A tyrosine on a helix of the IS30 family transposase from an unclassified Spiroplasma marks a largely hydrophobic site, which a nanobody meets mainly through its CDR2 and CDR3 loops.

Target sequence: MTSSFNGKNGVQYFSIKERDINVNDRITLGHWEGDTIVSSRGKSKSCLITLVERVSRFTLAILVKNRTTKVINKNVSYYLSILPKNIVKTITFDRGKEFSNWQQLEKNLDVKIYFANPYSPWQRGTNENTNGLIREKFPKKFIFSKTNKNEVHKFILSLNQRPRKILNYLSPIEYLDRKII

Starting nanobody: EVQLVESGGRLVRTGGSLRLSCAASGFIFNRRAVGWFRQAPGKEREVVAAISLFYGITWHADFVKGRFTISRDNAKNTVYLQMNSLKPEDTAVYYCAASHNFRDLPKPNGIAYWGQGTQVTVSS

Modelled complex:
């Protein structure tokens, strides 16, 4: 079941209400929430693309020089394509011009993309929780031009190895290994 | 130049264990996906296990699940395949392969970098 609506600038979006029941109940792997975390106000165009798998809390973080549509599409396509296809099924983003060519992402990854309703913040609670964990390394007012891809990667690896109470003290990596195997 | 060198294949008895190694050079080790494949006589090459070195995620084929474990040692630029509870049907030449994308590993025709192979023979 799908429906769509035109956003600002004529971009067509699918509503989060139309995700199937397995995505919302957080039982089935493969459903991601995407976000961008921008640098401190006006200090840099560099930002962090975050992608979090809703069940396992497995997190990707991608340092990019800007959040143009081309940069977003290239990097999201690249880093998700490295993962097994059976754990990359859908991505939910906030609405934004950086995602205006979402059709190319769907083609590149063979995924379905959804956009959160702007007045329903509960639709993306996984990213909010994960952003709190990311703030341990990159607090508010951080300037992402002052870090590099290796440092971001090192932090994200450590985050994915951290035991989580909601996973019965498995880490996101351990949880995925048990479910993919 | 990307190079992959397998080692550790030998004759073992049914129920035995063996560890294969794939030493890698010529690329940024942590940015690749590496897979183990096998090819028995008269059969097509099939993926056995894979690891995304960048994310640390592993995958194992159903026919080896619980018996084989892929792992890595970043200090040695080496990927391992620990093989336990070996069966005669595990007899094959085992290859390691490297790809930039994890999704390319199940499709051998698209893989640019293969090792030369190491023979594993499991006797009754």
């Amino acid at each position: 079941m799908t429906s769509s609506f035109n956003g600002k600038n004529g971009v067509q979006y699918f509503s989060i209400k139309e995700r199937d029941i397995n995505v919302n109940d957080r039982i089935t792997l493969g459903h991601w929430e995407g976000d961008t975390i921008v640098s401190s106000r006006g200090k840099s165009k560099s930002c962090l693309i975050t992608l979090v798998e809703r069940v396992s809390r497995f997190t990707l973080a991608i340092l990019v020089k800007n959040r143009t549509t081309k940069v977003i599409n290239k990097n999201v396509s690249y880093y998700l394509s490295i993962l097994p296809k059976n754990i990359v099924k859908t991505i939910t983003f906030d609405r934004g011009k950086e995602f205006s060519n979402w059709q190319q992402l769907e083609k590149n990854l063979d995924v379905k993309i959804y956009f959160a309703n702007p007045y329903s913040p509960w639709q993306r609670g996984t990213n909010e929780n994960t952003n709190g964990l990311i703030r341990e390394k990159f607090p508010k007012k951080f300037i992402f031009s002052k870090t590099n891809k290796n440092e971001v990667h090192k932090f994200i690896l450590s985050l994915n190895q951290r035991p989580r109470k909601i996973l019965n003290y498995l880490s996101p990596i351990e949880y995925l290994d048990r479910k993919i195997i | 130049e990307v190079q992959l060198v397998e080692s550790g294949g030998r004759l073992v008895r049914t129920g035995g264990s063996l560890r294969l190694s794939c030493a890698a050079s010529g690329f940024i080790f942590n940015r690749r996906a590496v897979g183990w494949f096998r090819q028995a006589p008269g059969k097509e090459r099939e993926v056995v296990a894979a690891i995304s070195l960048f994310y640390g995620i592993t995958w194992h084929a159903d026919f080896v699940k619980g018996r084989f474990t892929i792992s890595r040692d970043n200090a040695k630029n080496t990927v391992y395949l620990q093989m336990n509870s070996l069966k005669p049907e595990d007899t094959a030449v085992y290859y390691c392969a490297a790809s930039h994308n994890f999704r390319d590993l199940p499709k051998p025709n698209g893989i640019a970098y293969w090792g030369q192979g190491t023979q594993v023979t499991v006797s009754s």

All structures and binding effects here are computed rather than measured, with a model scoring each interface. Numbering is sequential along each chain, not by an antibody scheme, and every substitution is in the binder.

## Variant 1

Problem: What do Tyr55Lys and Ile57Val in CDR2 do together with Asn101Asp in CDR3?

Solution: Predicted affinity decreases. In the parent sequence, Tyr55 lies against target Phe58, Leu60, Ile82 and Leu83, Ile57 meets target Phe58 and Leu176, and Asn101 hydrogen-bonds to target Ser81. The variant cannot be placed reliably, but lysine plausibly suits that nonpolar patch poorly.

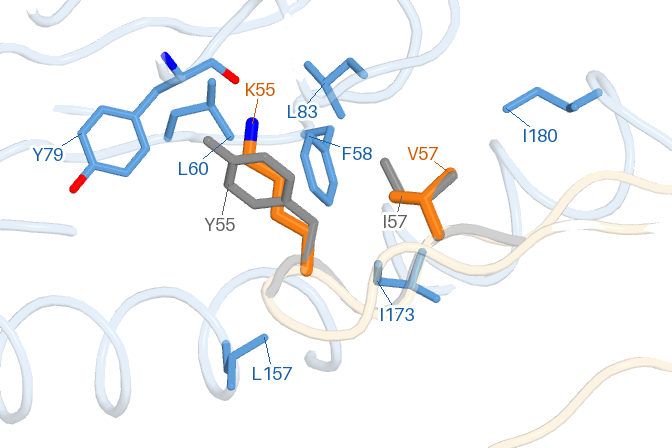
Tyr55Lys and Ile57Val overlaid on the parent's pose, with old side chains gray, new ones orange and target residues, including Phe58, Leu60 and Leu83, blue. Here and below, any dashes link polar atoms that lie close in one sampled model; some don't hold up in repeat predictions, and the text doesn't count them.

## Variant 2

Problem: How does Phe54Leu, in CDR2, fare alone?

Solution: It scores below the parent sequence. Phe54 rests against target Tyr79 and His153, and its backbone hydrogen-bonds to the latter. Leucine may fit these rings less well here, though no dependable pose confirms it.

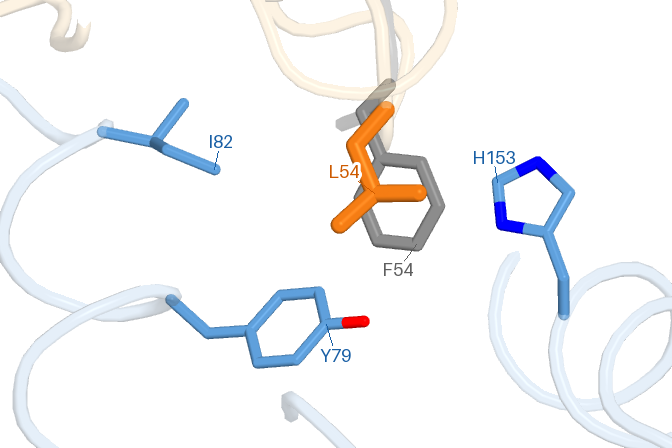
Phe54Leu beside target Tyr79, Ile82 and His153.

## Variant 3

Problem: What if Phe54Leu comes with His100Arg and Phe102Pro in CDR3?

Solution: The combination is inferior by the score, and its pose is uncertain. The original His100 hydrogen-bonds to target Tyr78, while Phe102 covers target Ile82, Leu83 and Pro84 and pairs with the Ile82 backbone. Proline, lacking both an aromatic ring and an amide hydrogen, could disturb this arrangement.

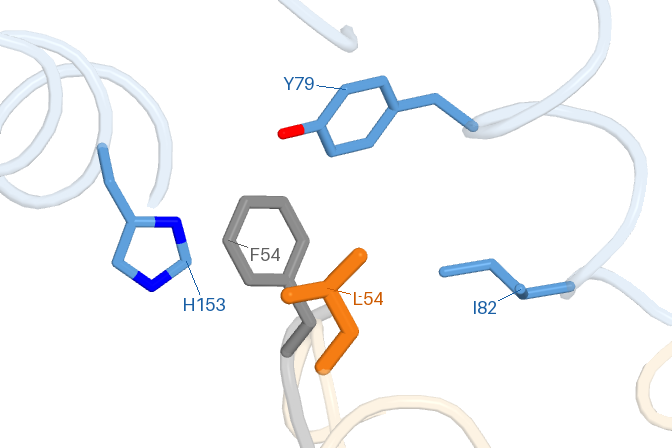
Phe54Leu with target Tyr79, Ile82 and His153.

## Variant 4

Problem: What follows from Tyr55Glu, His100Gly and Phe102Thr?

Solution: The set is predicted to be deleterious. It removes rings that contact the target, including Tyr55, which hydrogen-bonds to the backbone of target Tyr79. Lost packing and a charge facing hydrophobic residues are likely costs, but no trustworthy complex emerges.

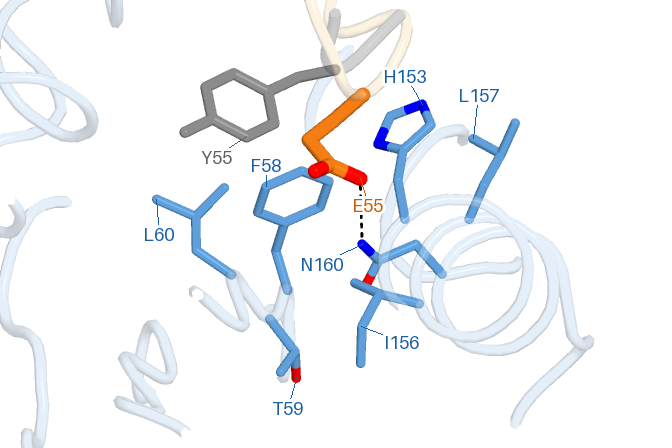
Tyr55Glu near target Phe58, Leu60, His153 and Leu157.

## Variant 5

Problem: How do Thr58Lys in CDR2 and His100Trp and Leu105Ile in CDR3 affect the design?

Solution: Predicted affinity increases, and all three are carried forward. Thr58's hydrogen bond to target Asp177 gives way to glancing lysine contacts with Asp177 and Ile181. Trp100 loses the histidine's bond to target Tyr78, and neither it nor Ile105 holds a steady contact. Binder framework Lys65 gains packing against target Ile180. Attraction between lysine and aspartate may help, but the contacts do not clearly explain the gain.

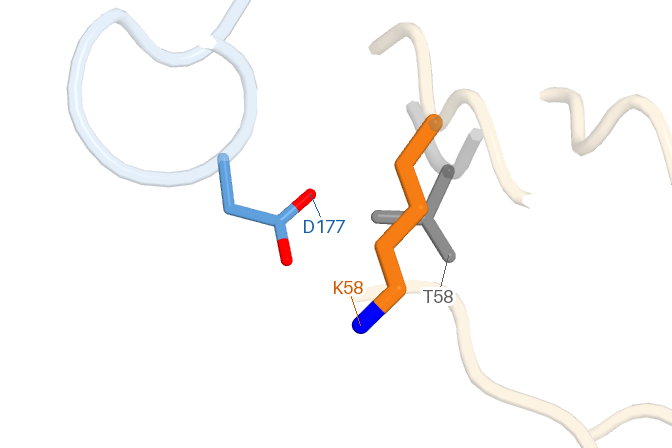
Thr58Lys beside target Asp177.

## Variant 6

Problem: What does Phe54Met do in this new parent sequence?

Solution: The variant scores below it, with no settled pose. Methionine is hydrophobic but flexible, and may not reproduce the packing of Phe54 against target Tyr79 and His153.

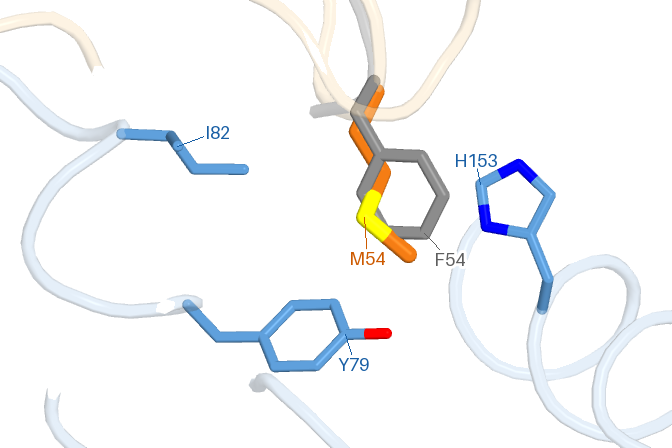
Phe54Met near target Tyr79, Ile82 and His153.

## Variant 7

Problem: What happens with Ser52Arg and Gly56Arg in CDR2 plus Arg103Asn in CDR3?

Solution: Predicted affinity decreases sharply. In the parent sequence, Ser52 only grazes target Ile82, and Gly56 target Ile173 and Asp177. Arg103 lies against target Lys85 and Leu109, hydrogen-bonding to the latter's backbone. The new pose is unresolved, but the arginines might crowd CDR2 while asparagine shortens the reach of CDR3.

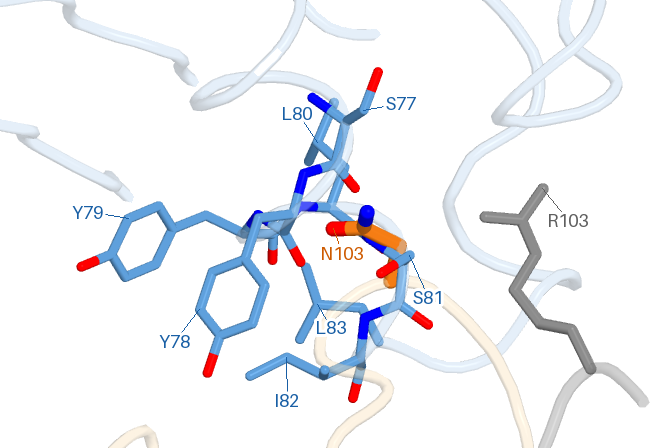
Arg103Asn overlaid on the parent's pose, along target Ser77 to Leu83.

## Variant 8

Problem: How do Trp59Glu in CDR2 and Phe102Trp fare together?

Solution: They are inferior by the score and leave the placement doubtful. Trp59 contacts target Ile181, and Phe102 target Ile82, Leu83 and Pro84. Glutamate gives up nonpolar surface and tryptophan adds bulk, so either could be responsible.

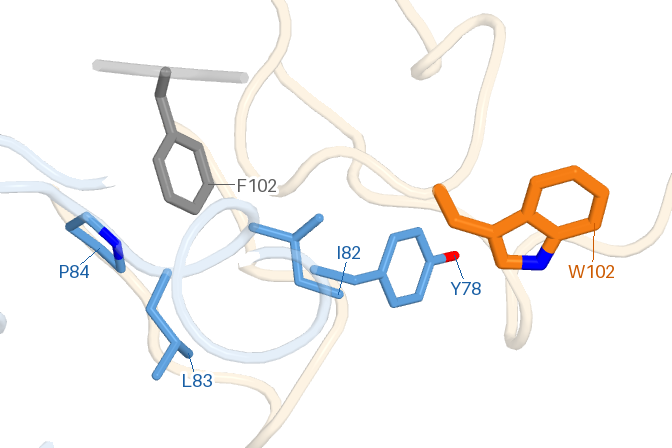
Phe102Trp overlaid on the parent's pose, by target Tyr78, Ile82, Leu83 and Pro84.

## Variant 9

Problem: What is the effect of Gly56Lys alone?

Solution: It is predicted to be deleterious. Glycine just brushes target Ile173 and Asp177. Despite the nearby acid, lysine yields no reliable pose, perhaps because its charge faces nonpolar surface.

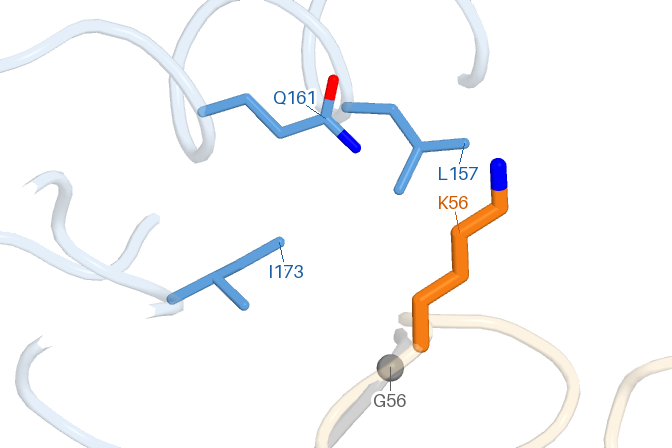
Gly56Lys near target Leu157, Gln161 and Ile173.

## Variant 10

Problem: Where does Ile57Tyr leave the design?

Solution: It scores far below the parent sequence. Ile57 nestles among target Phe58, Leu83, Pro84, Ile173, Leu176 and Ile181. A larger ring with a polar hydroxyl probably fits this hydrophobic pocket badly, although the variant's geometry is uncertain.

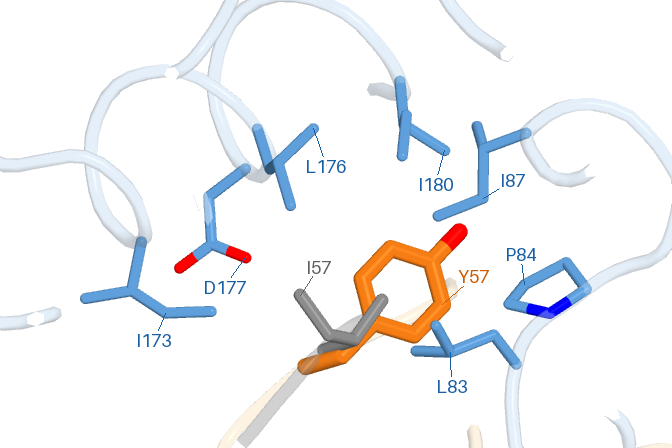
Ile57Tyr among target Leu83, Pro84, Ile173, Leu176 and Ile180.

## Variant 11

Problem: How does Phe54Ile compare with the parent sequence?

Solution: It is inferior by the score and cannot be positioned with confidence. Isoleucine branches close to the backbone and may cover target Tyr79 and His153 less well than phenylalanine.

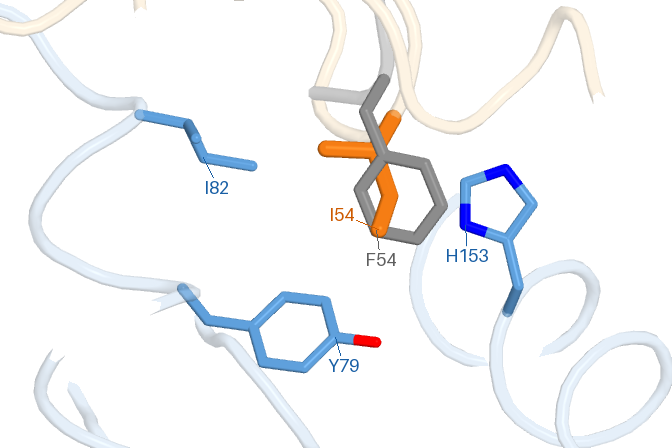
Phe54Ile beside target Tyr79, Ile82 and His153.

## Variant 12

Problem: What does adding a methyl group through Gly56Ala do?

Solution: Predicted affinity decreases. Alanine may sacrifice glycine's backbone freedom near target Ile173 without reaching far enough to pack, but there is no firm pose to support this.

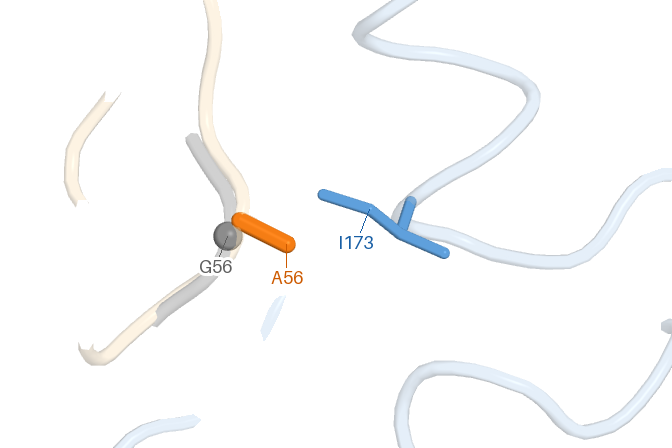
Gly56Ala next to target Ile173.

## Variant 13

Problem: What comes of pairing Phe54Thr with Arg103Val?

Solution: The pair is predicted to be strongly deleterious, with no clear binding mode. Threonine offers target Tyr79 and His153 less nonpolar surface, and valine lacks arginine's reach toward target Lys85 and Leu109. Both loops may lose contact at once.

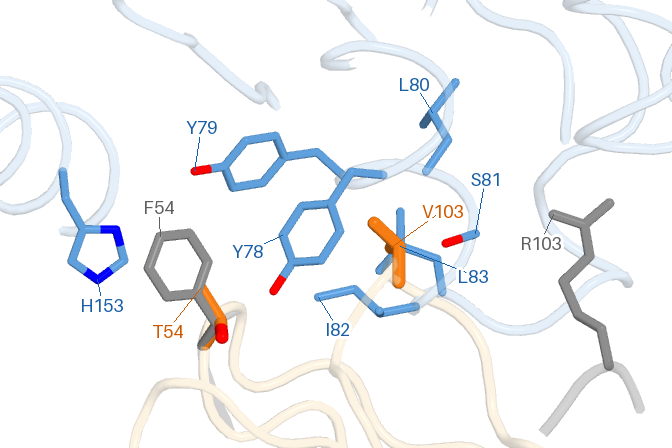
Arg103Val and Phe54Thr overlaid on the parent's pose, with target Tyr78 to Leu83 and His153.

## Variant 14

Problem: How does the design respond to Arg31Tyr in CDR1?

Solution: Predicted affinity decreases greatly, and the pose becomes unreliable. Arg31 only skims target Tyr78 in the parent sequence, so its contacts do not explain so large a loss.

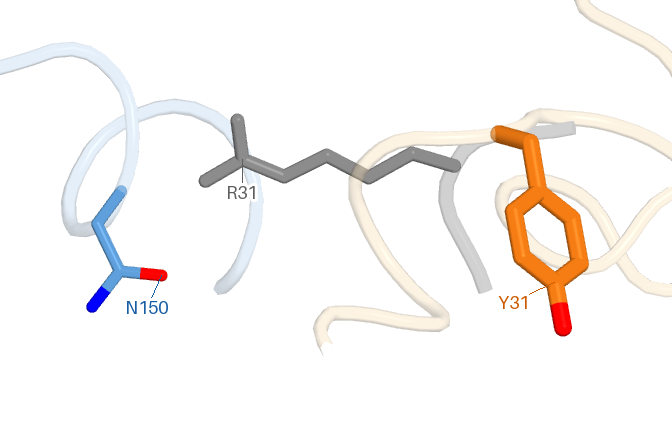
Arg31Tyr with target Asn150.

## Variant 15

Problem: What does moving a branch point through Ile57Leu do?

Solution: It is predicted to be beneficial and enters the parent sequence. Leu57 keeps target Phe58 and Leu176 and adds Ile180, while giving up isoleucine's other partners. Binder Arg31 now meets target Ile82, and the backbones of Phe54 and Lys58 hydrogen-bond to target His153 and Asp177, respectively. In exchange, Phe102 leaves target Ile82 and Leu83, and Lys65 leaves target Ile180. Leucine's shape seems to let CDR2 settle more favorably.

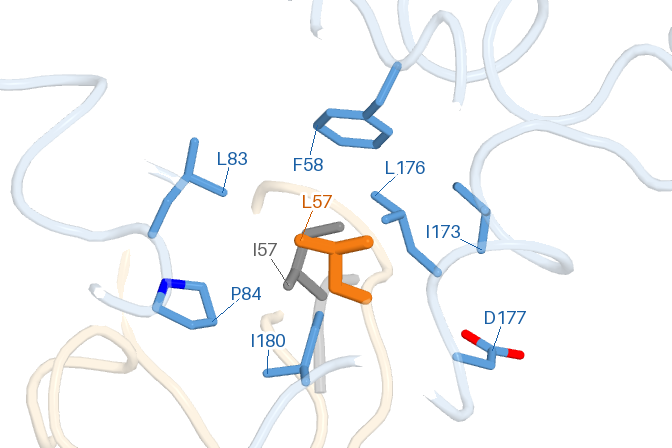
Ile57Leu among target Phe58, Ile173, Leu176 and Ile180.

## Variant 16

Problem: What do Arg31Glu, Phe54Ile and Asn101Ser do together?

Solution: They score below the updated parent sequence. Arg31 lies against target Tyr78, Tyr79 and Ile82 and hydrogen-bonds to Tyr79, whereas glutamate makes no lasting contact. Ser101 loosens the packing against target Ile82, and Arg103 loses its bond to the backbone of target Leu80. Ile54 retains phenylalanine's partners, so the visible losses lie elsewhere, though no substitution is isolated.

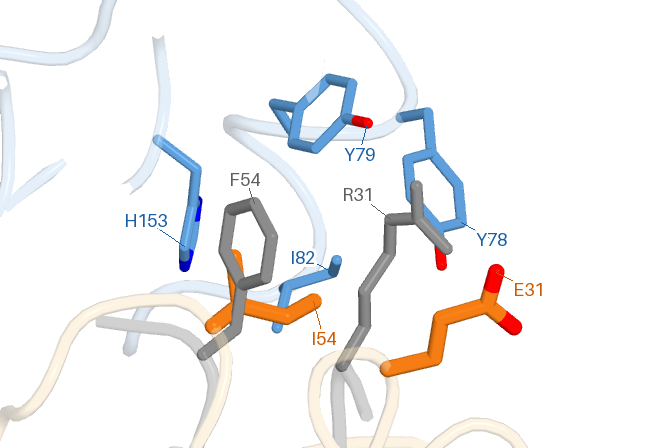
Phe54Ile and Arg31Glu near target Tyr78, Tyr79, Ile82 and His153.

## Variant 17

Problem: How does the combination of Phe54Leu, Lys58Arg and Phe102Trp fare?

Solution: It is inferior by the score. Arg58 forms a salt bridge with target Asp177, but Leu54 loses the backbone bond to target His153 and Trp102 loses target Ile180. Arg31 also stops packing against target Tyr79 and Ile82, and Arg103 against target Leu83. These losses apparently outweigh the new charge pair.

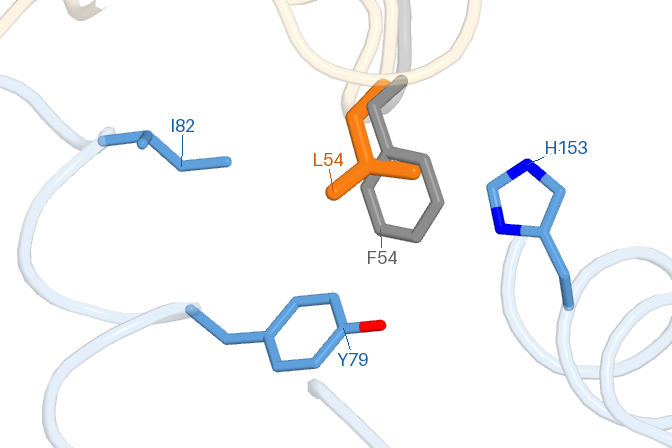
Phe54Leu alongside target Tyr79, Ile82 and His153.

## Variant 18

Problem: What happens when Phe54Leu is paired with Gly56Leu?

Solution: The pair is superior by the score, and both are kept. Leu54 still rests against target Tyr79 and His153, without the backbone bond, while Leu56 reaches target Leu157. Arg103 gains a backbone pairing with target Ile82, although packing is lost between Arg31 and target Tyr79 and between Asn101 and target Ile82. Leu56 plausibly supplies nonpolar reach that alanine lacks, without the charge of lysine or arginine. It is never tried alone, however, and Phe54Leu alone is tried only in an earlier parent sequence, so the credit belongs to the pair.

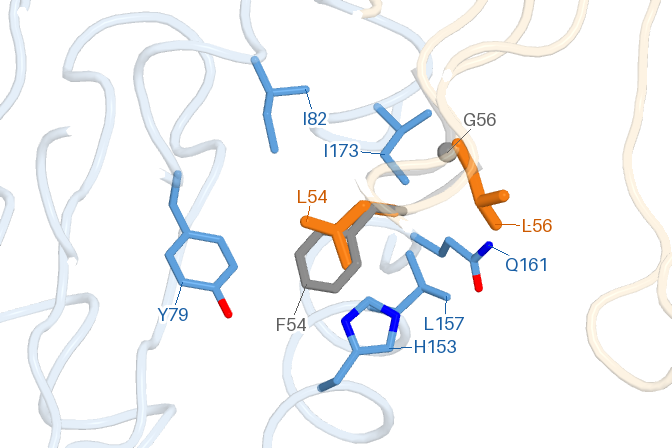
Phe54Leu and Gly56Leu with target Tyr79, His153, Leu157 and Ile173.

## The final design

Variant 18 is the best overall: EVQLVESGGRLVRTGGSLRLSCAASGFIFNRRAVGWFRQAPGKEREVVAAISLLYLLKWHADFVKGRFTISRDNAKNTVYLQMNSLKPEDTAVYYCAASWNFRDIPKPNGIAYWGQGTQVTVSS

It carries Phe54Leu, Gly56Leu, Ile57Leu, Thr58Lys, His100Trp and Leu105Ile. It scores far above the starting nanobody, and its interface is predicted with moderate confidence.

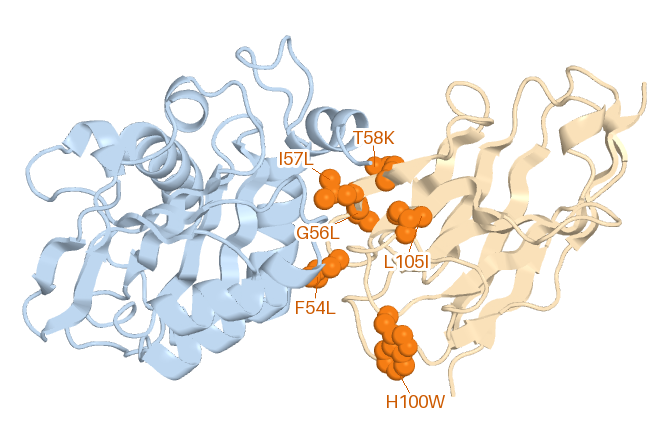
The final complex, with the target pale blue, the binder pale orange and side chains that differ from the start as orange spheres.

## What this target wants

The predictions favor a hydrophobic CDR2 with closely matched shapes. Binder Tyr55 covers target Phe58, Leu60, Ile82 and Leu83 while bonding to the Tyr79 backbone. Leucine suits binder position 57, beside target Phe58 and Leu176, and Trp59 covers target Ile180 and Ile181. Binder position 54 prefers phenylalanine while 56 is glycine, but leucines at both score higher.

Around this core, the favored design sets Lys58 in a salt bridge with target Asp177 and Phe102 against target Pro84 and Ile180. Long arginines at binder positions 31 and 103 combine packing with hydrogen bonds along target Tyr78 to Lys85.

The predictions disfavor tyrosine at binder positions 31 and 57, and alanine or lysine at 56. Charges at 55 or 59, replacements for Phe102 and shorter side chains at 103 also look best avoided, though that evidence comes only from combined substitutions.